# Mutating a nanobody against a Pseudoalteromonas colicin D immunity domain

The target was a colicin D immunity protein domain-containing protein from an unclassified Pseudoalteromonas.

Target sequence: MSPIMNNLRELLLTFTAGNKNIKSFCDDFYRLHDLGEDQTEYSEEFSEQLDSLSELTGRFSDVEEDLAKYPSVYISERELVEKINKVKDFLNLEEG

Starting nanobody, numbered sequentially rather than by an antibody scheme: QVQLQESGGGLVQAGGSLRLSCAASGQTFGNRDHGWFRQAPGKEREFVALIFKTTGSTYYADSVQGRFTISRDNAETTVYLQMNSLKPEDTAVYYCAAAPSYNTFHEESYAYWGQGTQVTVSS

Backbone model:
């Protein structure tokens, strides 16, 4: 498993175990995936999942007014967590 | 480090158009989301437009939807804001910003900012 995949796995596990809040997850994911300049050899399908997750972290809002007023733009923590779990499951399939 | 510089501002008649540019220097531009914000005199800085680096999806404030278009060039060195059908209410200093991690319509989430370019729309 590449170093970047190890870091993503650890981030996903730390979050899903309840040991990291959603805002810290978004920050750490952005640094690992979006700001990372290292080349990573992912399958095209996994890369698409990560890019999709990146857009959803960007659309995440914990401001209830945003969610009520702009439902086609913002997503809730619940929606983001659902996607995080899907990416975690996909990472397990990519490994094995 | 990313450094951002806006250009293309100026004075224009209502109904006119302007194209703002945001150029990055220092480091590779291309793996960052970008937004435009604006600040009118006596008001808080407000979100205008956003483009996601990974999907190319774009989002706009309601007040500019259908009139403004955010885009980036193929070399990913410049982000643009095409502003059509300008109104006096669009008068503001326009800021380019980059690298939000969440709450992308809120200025607090952006790590990098330009100095701003003045847009003045006369009636």
């Amino acid at each position: 498993m590449s170093p970047i995949m190890n870091n993503l796995r650890e981030l996903l596990l730390t979050f899903t175990a309840g040991n990291k809040n959603i805002k810290s997850f978004c920050d750490d994911f952005y640094r690992l995936h979006d700001l990372g300049e290292d080349q990573t050899e992912y399958s095209e399908e996994f890369s698409e999942q990560l890019d999709s997750l990146s857009e959803l972290t960007g659309r995440f809002s914990d401001v209830e007014e945003d969610l009520a007023k702009y439902p086609s733009v913002y997503i809730s923590e619940r929606e983001l967590v659902e996607k995080i779990n899907k990416v975690k499951d996909f990472l397990n399939l990519e490994e094995g | 480090q990313v450094q951002l510089q806006e250009s293309g501002g100026g004075l224009v008649q209502a109904g006119g158009s302007l194209r703002l540019s945001c150029a990055a220097s220092g480091q590779t531009f291309g793996n960052r989301d970008h937004g435009w914000f604006r600040q009118a005199p006596g008001k808080e800085r407000e979100f205008v437009a956003l483009i996601f680096k990974t999907t190319g999806s774009t989002y706009y404030a309601d007040s500019v939807q259908g009139r403004f278009t955010i885009s980036r060039d193929n070399a990913e060195t410049t982000v643009y804001l095409q502003m059509n059908s300008l109104k006096p209410e669009d008068t503001a200093v326009y800021y380019c910003a980059a690298a939000p991690s969440y709450n992308t319509f809120h200025e607090e989430s952006y790590a990098y900012w330009g100095q701003g370019t003045q847009v003045t729309v006369s009636s």

Every structure and mutational effect described here came from computer prediction, and none was measured.

1. The first mutant carried N103G in the nanobody's CDR3 loop, where N103 formed a backbone-to-backbone hydrogen bond with target F60. The mutation was predicted to diminish binding, so the starting sequence remained the working design. The mutant could not be placed reliably on the target. Glycine can make the same backbone bond, but its flexibility may have loosened the loop.

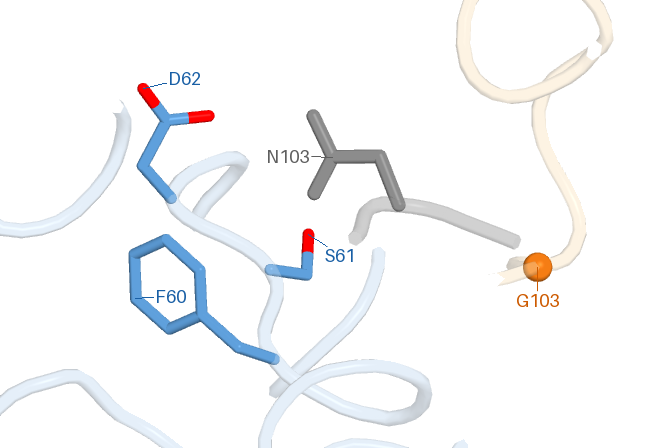
N103G laid onto the earlier design's pose, with the old side chain in gray, the new residue in orange and target F60, S61 and D62 in blue. Here and below, any dashes link polar atoms that lie close in one sampled model; some don't hold up in repeat predictions, and the text doesn't count them.

2. Y102N replaced a CDR3 tyrosine that rested against target K23, C26 and F60. Predicted binding stayed about the same, and the mutation was not kept. Of those partners, the smaller asparagine reached only C26, so the contacts did not explain why losing the ring cost so little.

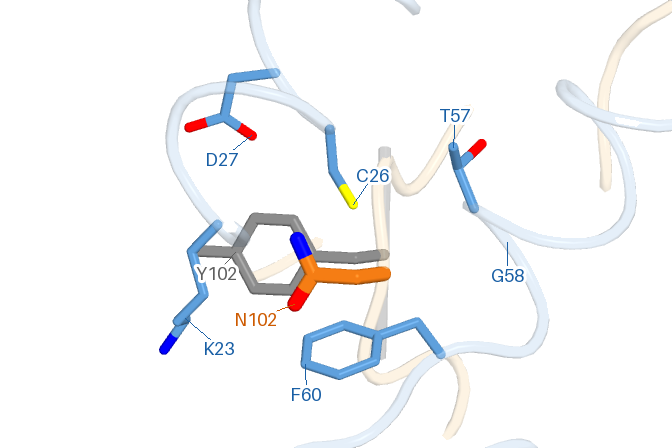
Y102N beside target K23, C26 and F60.

3. F105L altered the CDR3 phenylalanine lying against target V73 and Y74. It was predicted to be harmless, but with no gain, the working design kept F105. Leucine settled against target D66, Y70 and Y74, suggesting that another sizable side chain could cover this patch.

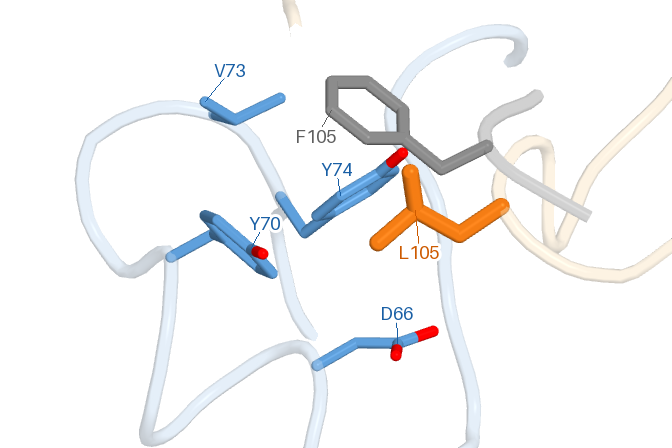
F105L among target D66, Y70, V73 and Y74.

4. This mutant combined F52P and N103H. In CDR2, F52 had covered target G58 and R59, while N103 had made its backbone bond to target F60. The pair was computed to be unfavorable and was dropped. No trustworthy pose emerged. Proline could have distorted CDR2, or histidine could have fitted poorly in CDR3, but their effects could not be separated.

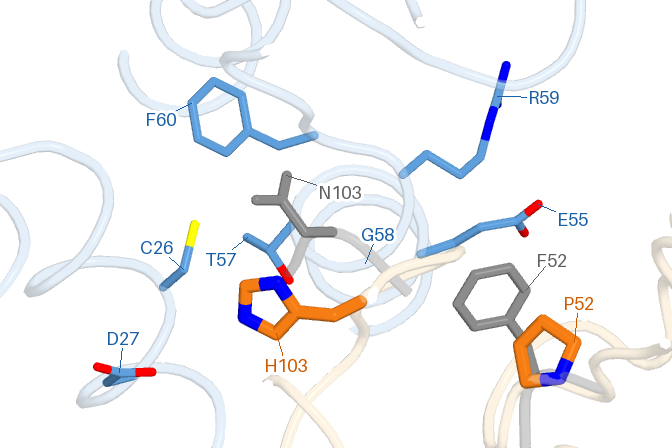
F52P and N103H laid onto the earlier design's pose, near target G58, R59 and F60.

5. R32T and Y59L came together, changing a CDR1 arginine that touched target L35 and a CDR2 tyrosine that touched target V73. The computed effect was neutral, and neither was adopted. T32 only grazed target Y30 and L35, while L59 still met V73. Neither original side chain appeared essential at this stage.

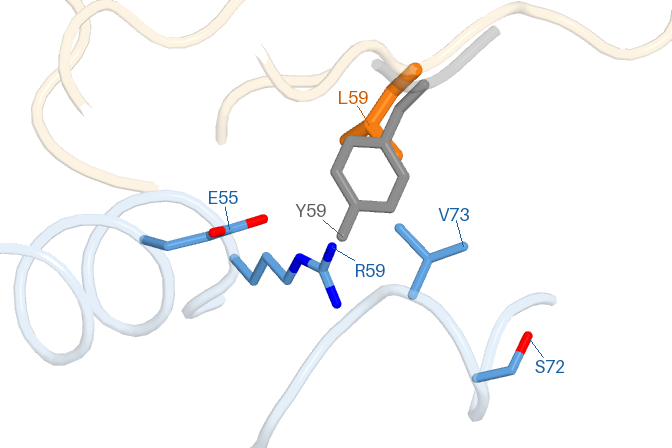
Y59L with target E55, R59, S72 and V73.

6. K53R exchanged one positive residue for another in CDR2, where the lysine lay against target D34 and formed a salt bridge with it. This was predicted to leave binding essentially unchanged, so K53 stayed. Arginine preserved the bridge, contacted target Y30 and hydrogen-bonded to target S54. Reaching more partners did not by itself make a better design.

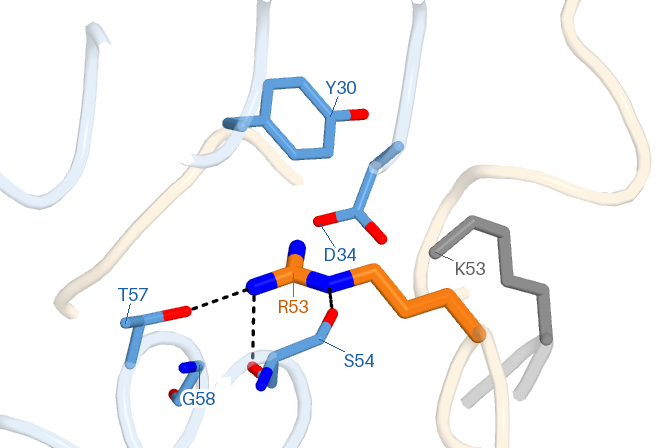
K53R near target Y30, D34 and S54.

7. F52P was next paired with Y102L, removing the nanobody rings that met target G58 and R59 in one place and K23, C26 and F60 in another. The combination was predicted to be harmful and was discarded. Its position on the target was too uncertain to read contacts from. Lost aromatic surface or proline's backbone constraint might have been responsible.

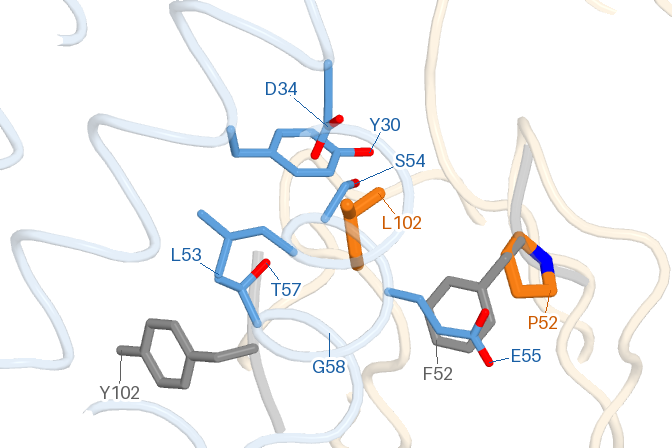
F52P and Y102L laid onto the earlier design's pose, with target Y30, D34, E55 and G58.

8. Y59F removed just the hydroxyl from the nanobody tyrosine beside target V73. Computed binding hardly moved, and the working design stood. Phenylalanine maintained the V73 contact, which suggested that the hydroxyl had contributed little.

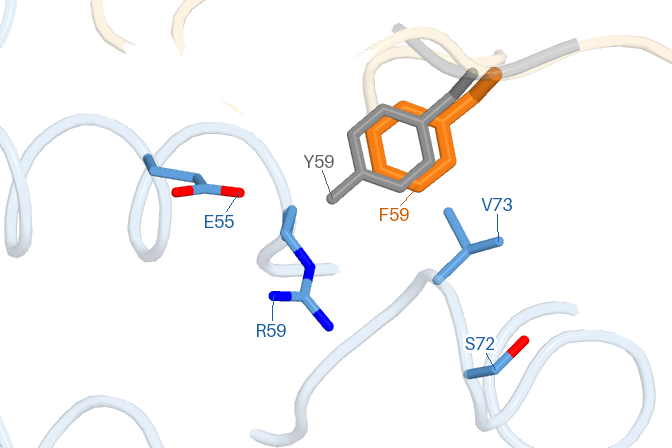
Y59F next to target R59 and V73.

9. F105H put a polar ring in place of the CDR3 phenylalanine on target V73 and Y74. The swap was predicted to be neither helpful nor harmful and was not retained. Histidine leaned on target Y70 and Y74 and hydrogen-bonded to Y74 through both backbone and side chain. Together with the leucine result, this pointed to a tolerant position.

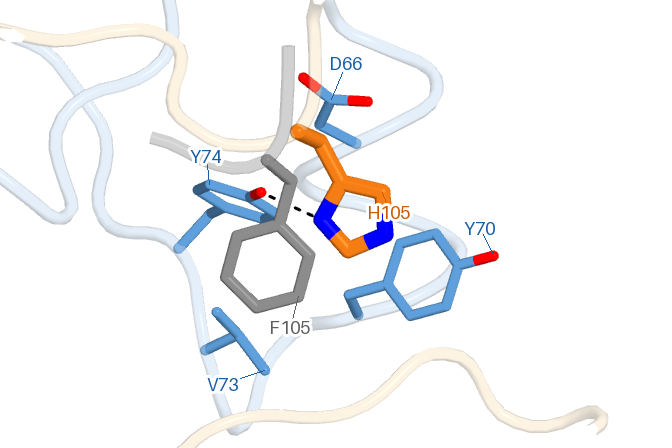
F105H alongside target Y70, V73 and Y74.

10. H106G removed the CDR3 side chain that hydrogen-bonded to target D66. It was computed to be unfavorable, and histidine stayed. The mutant had no dependable modelled pose. Losing the histidine's interaction, making the loop more flexible, or both could have accounted for the result.

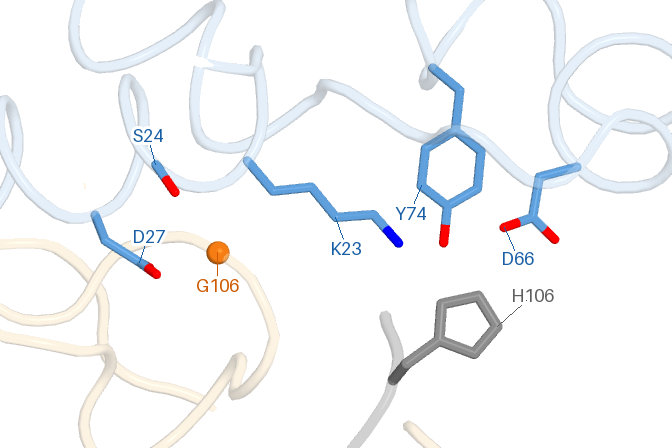
H106G laid onto the earlier design's pose, with target D66 and Y74.

11. Y59E introduced a negative charge where the CDR2 tyrosine touched target V73. It was predicted to boost binding, and this mutant became the working design. Glutamate still contacted V73 and added a salt bridge to target R59, although nanobody R32 lost touch with target L35. Since uncharged leucine and phenylalanine had brought no gain here, charge pairing was the likely benefit.

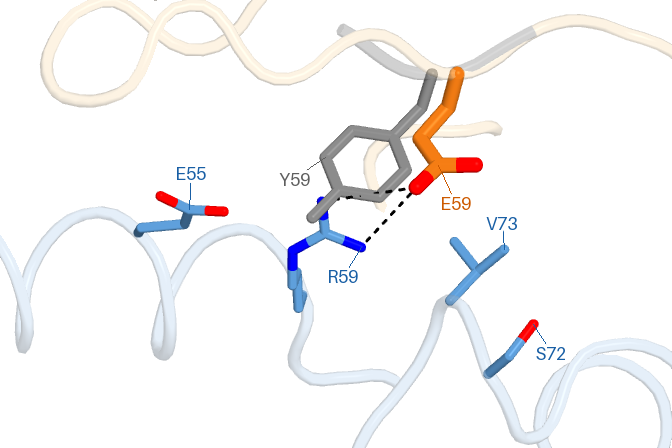
Y59E with target E55, R59 and V73.

12. D33N in CDR1 and A99D in CDR3 both changed neighbors of target Y30. D33 had hydrogen-bonded to it through the backbone, and A99 had sat against it. Together they were predicted to boost binding greatly, and both entered the working design. N33 kept the backbone bond and now pressed against Y30, while D99 both touched and hydrogen-bonded to that tyrosine. A closer fit around Y30 probably helped, though neither mutation could be credited alone.

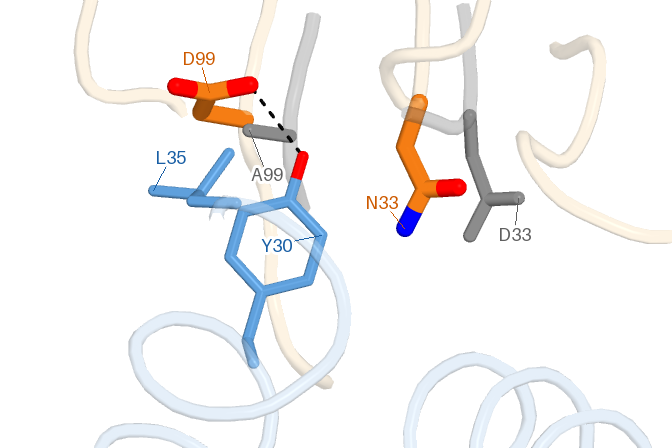
D33N and A99D near target Y30 and L35.

13. H106Q replaced the CDR3 histidine, which by now lay against target D66 as well as hydrogen-bonding to it. The mutation was predicted to diminish binding and was set aside. Glutamine preserved a hydrogen bond to D66 but rested on target V63 instead. With glycine also disfavored, the histidine ring's shape or fit seemed to matter beyond the bond alone.

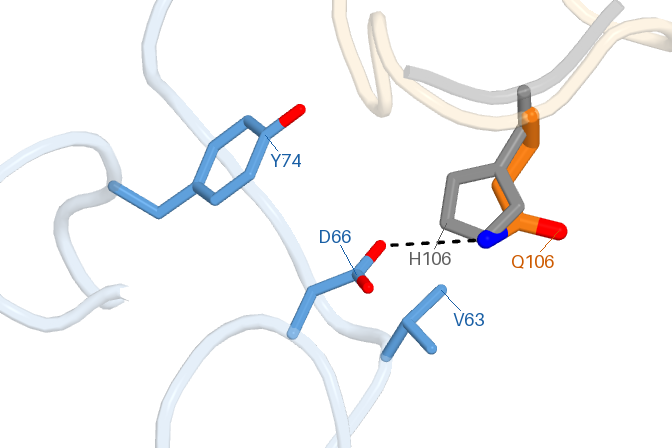
H106Q beside target V63, D66 and Y74.

14. E59Y restored the nanobody's original tyrosine, replacing the glutamate that contacted target V73 and formed a salt bridge with target R59. The reversal was computed to be unfavorable, so E59 remained. Tyrosine touched both residues and hydrogen-bonded to target E55, but the bridge was gone. Elsewhere, nanobody K53 and T54 gained contacts, while S101 lost its contact with target C26. The result again suggested that the negative charge was valuable.

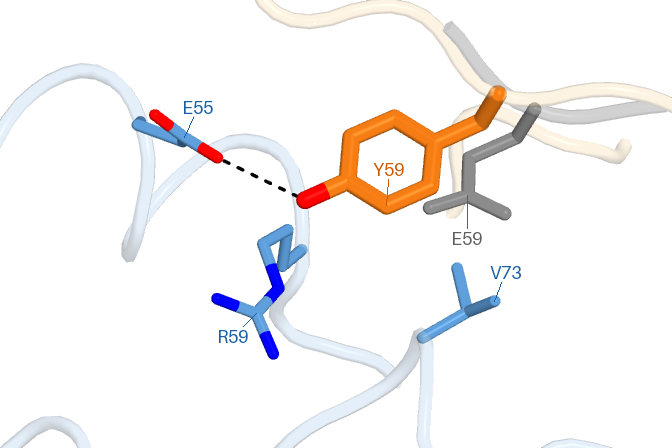
E59Y near target E55, R59 and V73.

15. Y102R and N103S changed adjacent CDR3 residues. Y102 had lain against target K23, C26 and F60, and N103 now hydrogen-bonded to target S61 and D62 as well as the F60 backbone. This mutant was predicted to be very harmful and was rejected. R102 formed a salt bridge with target D27 but lost F60. S103 bonded to the backbones of target G58 and F60, giving up S61 and D62. The new bonds apparently could not replace the old arrangement, though either mutation might have dominated.

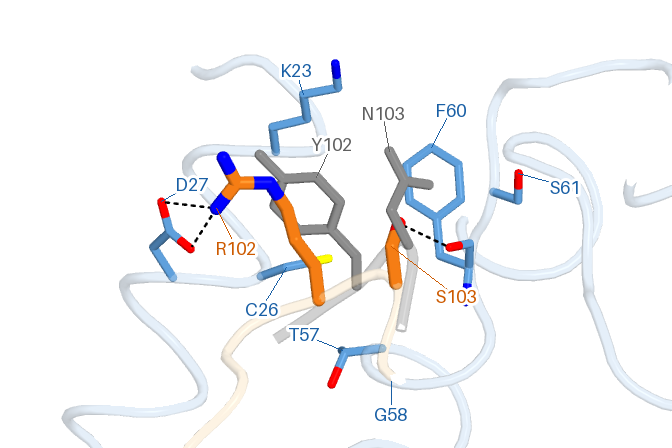
Y102R and N103S with target K23, C26, D27, G58, F60 and S61.

16. S101T added a methyl group to a CDR3 serine that touched target C26 and Y30 and hydrogen-bonded to target D27. Predicted to be helpful, it joined the working design. Threonine preserved those interactions and also fitted against D27, while nanobody R32 regained contact with target L35. The branched side chain probably filled the space better without sacrificing the hydroxyl.

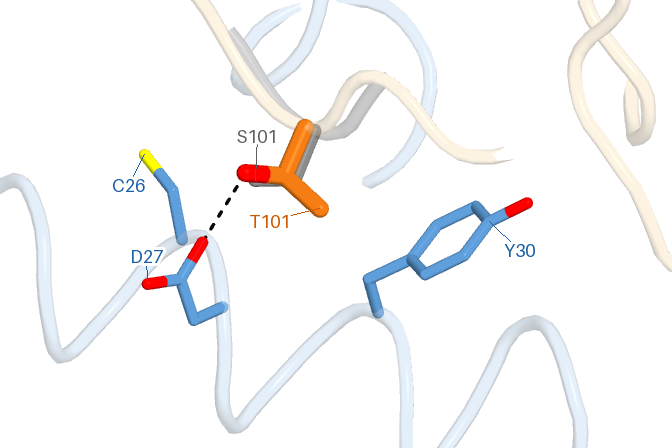
S101T among target C26, D27 and Y30.

17. T54R lengthened a CDR2 residue that touched and hydrogen-bonded to target D51 and S54. No real change in binding was predicted, and threonine was retained. Arginine formed a salt bridge with target D38 and hydrogen bonds to the backbones of target H33, D34 and G36, while nanobody T55 gained contact with D51. The cost of ordering and desolvating a long charged side chain may have offset these additions.

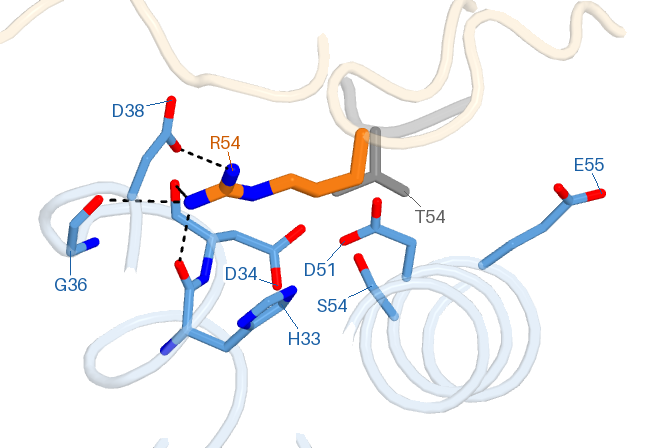
T54R with target H33, D34, G36, D38, D51 and S54.

18. Y102L, this time alone, replaced the CDR3 ring resting on target K23, C26 and F60. It was computed to be strongly unfavorable, so Y102 stayed. Leucine reached K23 and C26 but not F60. Its neighbors suffered too, as T101 lost target C26 and N103 lost its hydrogen bonds to target D62. The tyrosine may have braced this stretch of loop. Asparagine had lost F60 harmlessly before those neighboring contacts formed, so the ring's importance may have depended on the surrounding design.

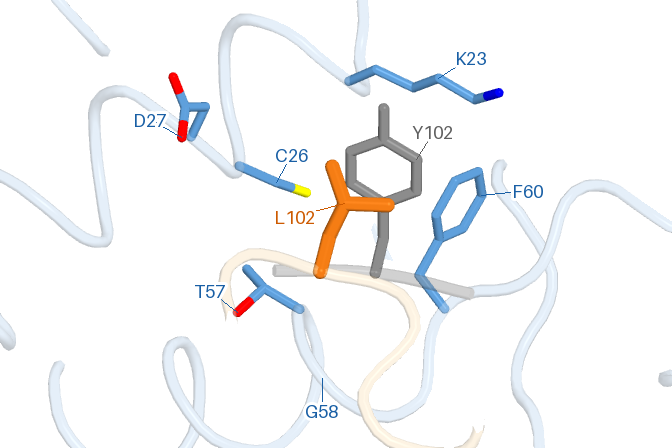
Y102L beside target K23, C26 and F60.

19. N33R changed the CDR1 asparagine that lay against target Y30 and bonded to it through the backbone. The mutation was predicted to boost binding and was carried forward. Arginine kept the Y30 interactions and added a salt bridge to target D34 and hydrogen bonds to target S54 and T57. Nanobody N31 also gained contact and a backbone bond with D34, while K53 no longer rested against it. Arginine's reach and charge likely suited this acidic, polar patch.

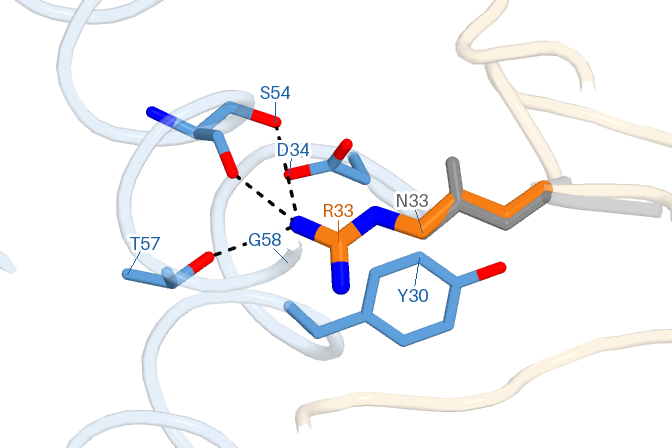
N33R with target Y30, D34, S54 and T57.

The best design overall differed from the start by D33R, Y59E, A99D and S101T. It was predicted to bind far better than the starting nanobody, and its interface was modelled with confidence.

Final sequence: QVQLQESGGGLVQAGGSLRLSCAASGQTFGNRRHGWFRQAPGKEREFVALIFKTTGSTEYADSVQGRFTISRDNAETTVYLQMNSLKPEDTAVYYCAADPTYNTFHEESYAYWGQGTQVTVSS

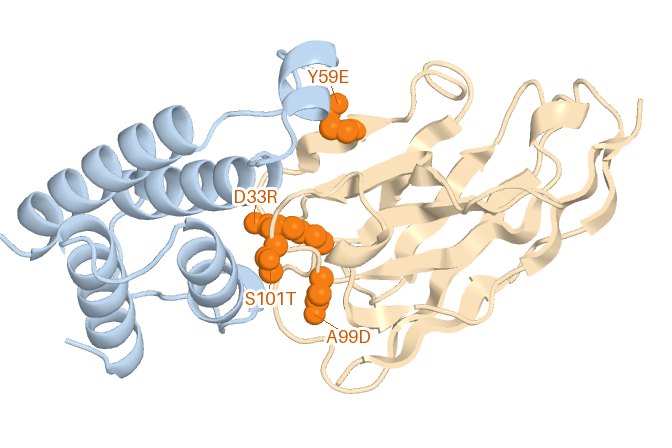
The whole final complex, with the target in pale blue, the nanobody in pale orange and the side chains that differ from the start as orange spheres.

For this target, the predictions favored a binder that surrounded target Y30 and paired with specific charges. Around Y30, that meant arginine at nanobody position 33, reaching target D34, S54 and T57, and threonine at 101, fitting against target C26 and D27. Aspartate at 99 hydrogen-bonded to Y30, although its benefit was seen only as part of a pair. At nanobody position 59, glutamate opposite target R59 was preferred to tyrosine in both directions of the swap.

The predictions also favored preserving the CDR3 residues Y102, against target K23, C26 and F60; N103, bonded along target F60 to D62; and H106, at target D66. Nanobody F52 covered target G58 and R59, but was never changed alone. Position 105 accepted leucine or histidine, and arginine at 53 or 54 added contacts without predicted gain. The changes to avoid were glycine at 103 or 106, glutamine at 106, leucine at 102, the Y102R and N103S pair, and the combinations containing proline at 52.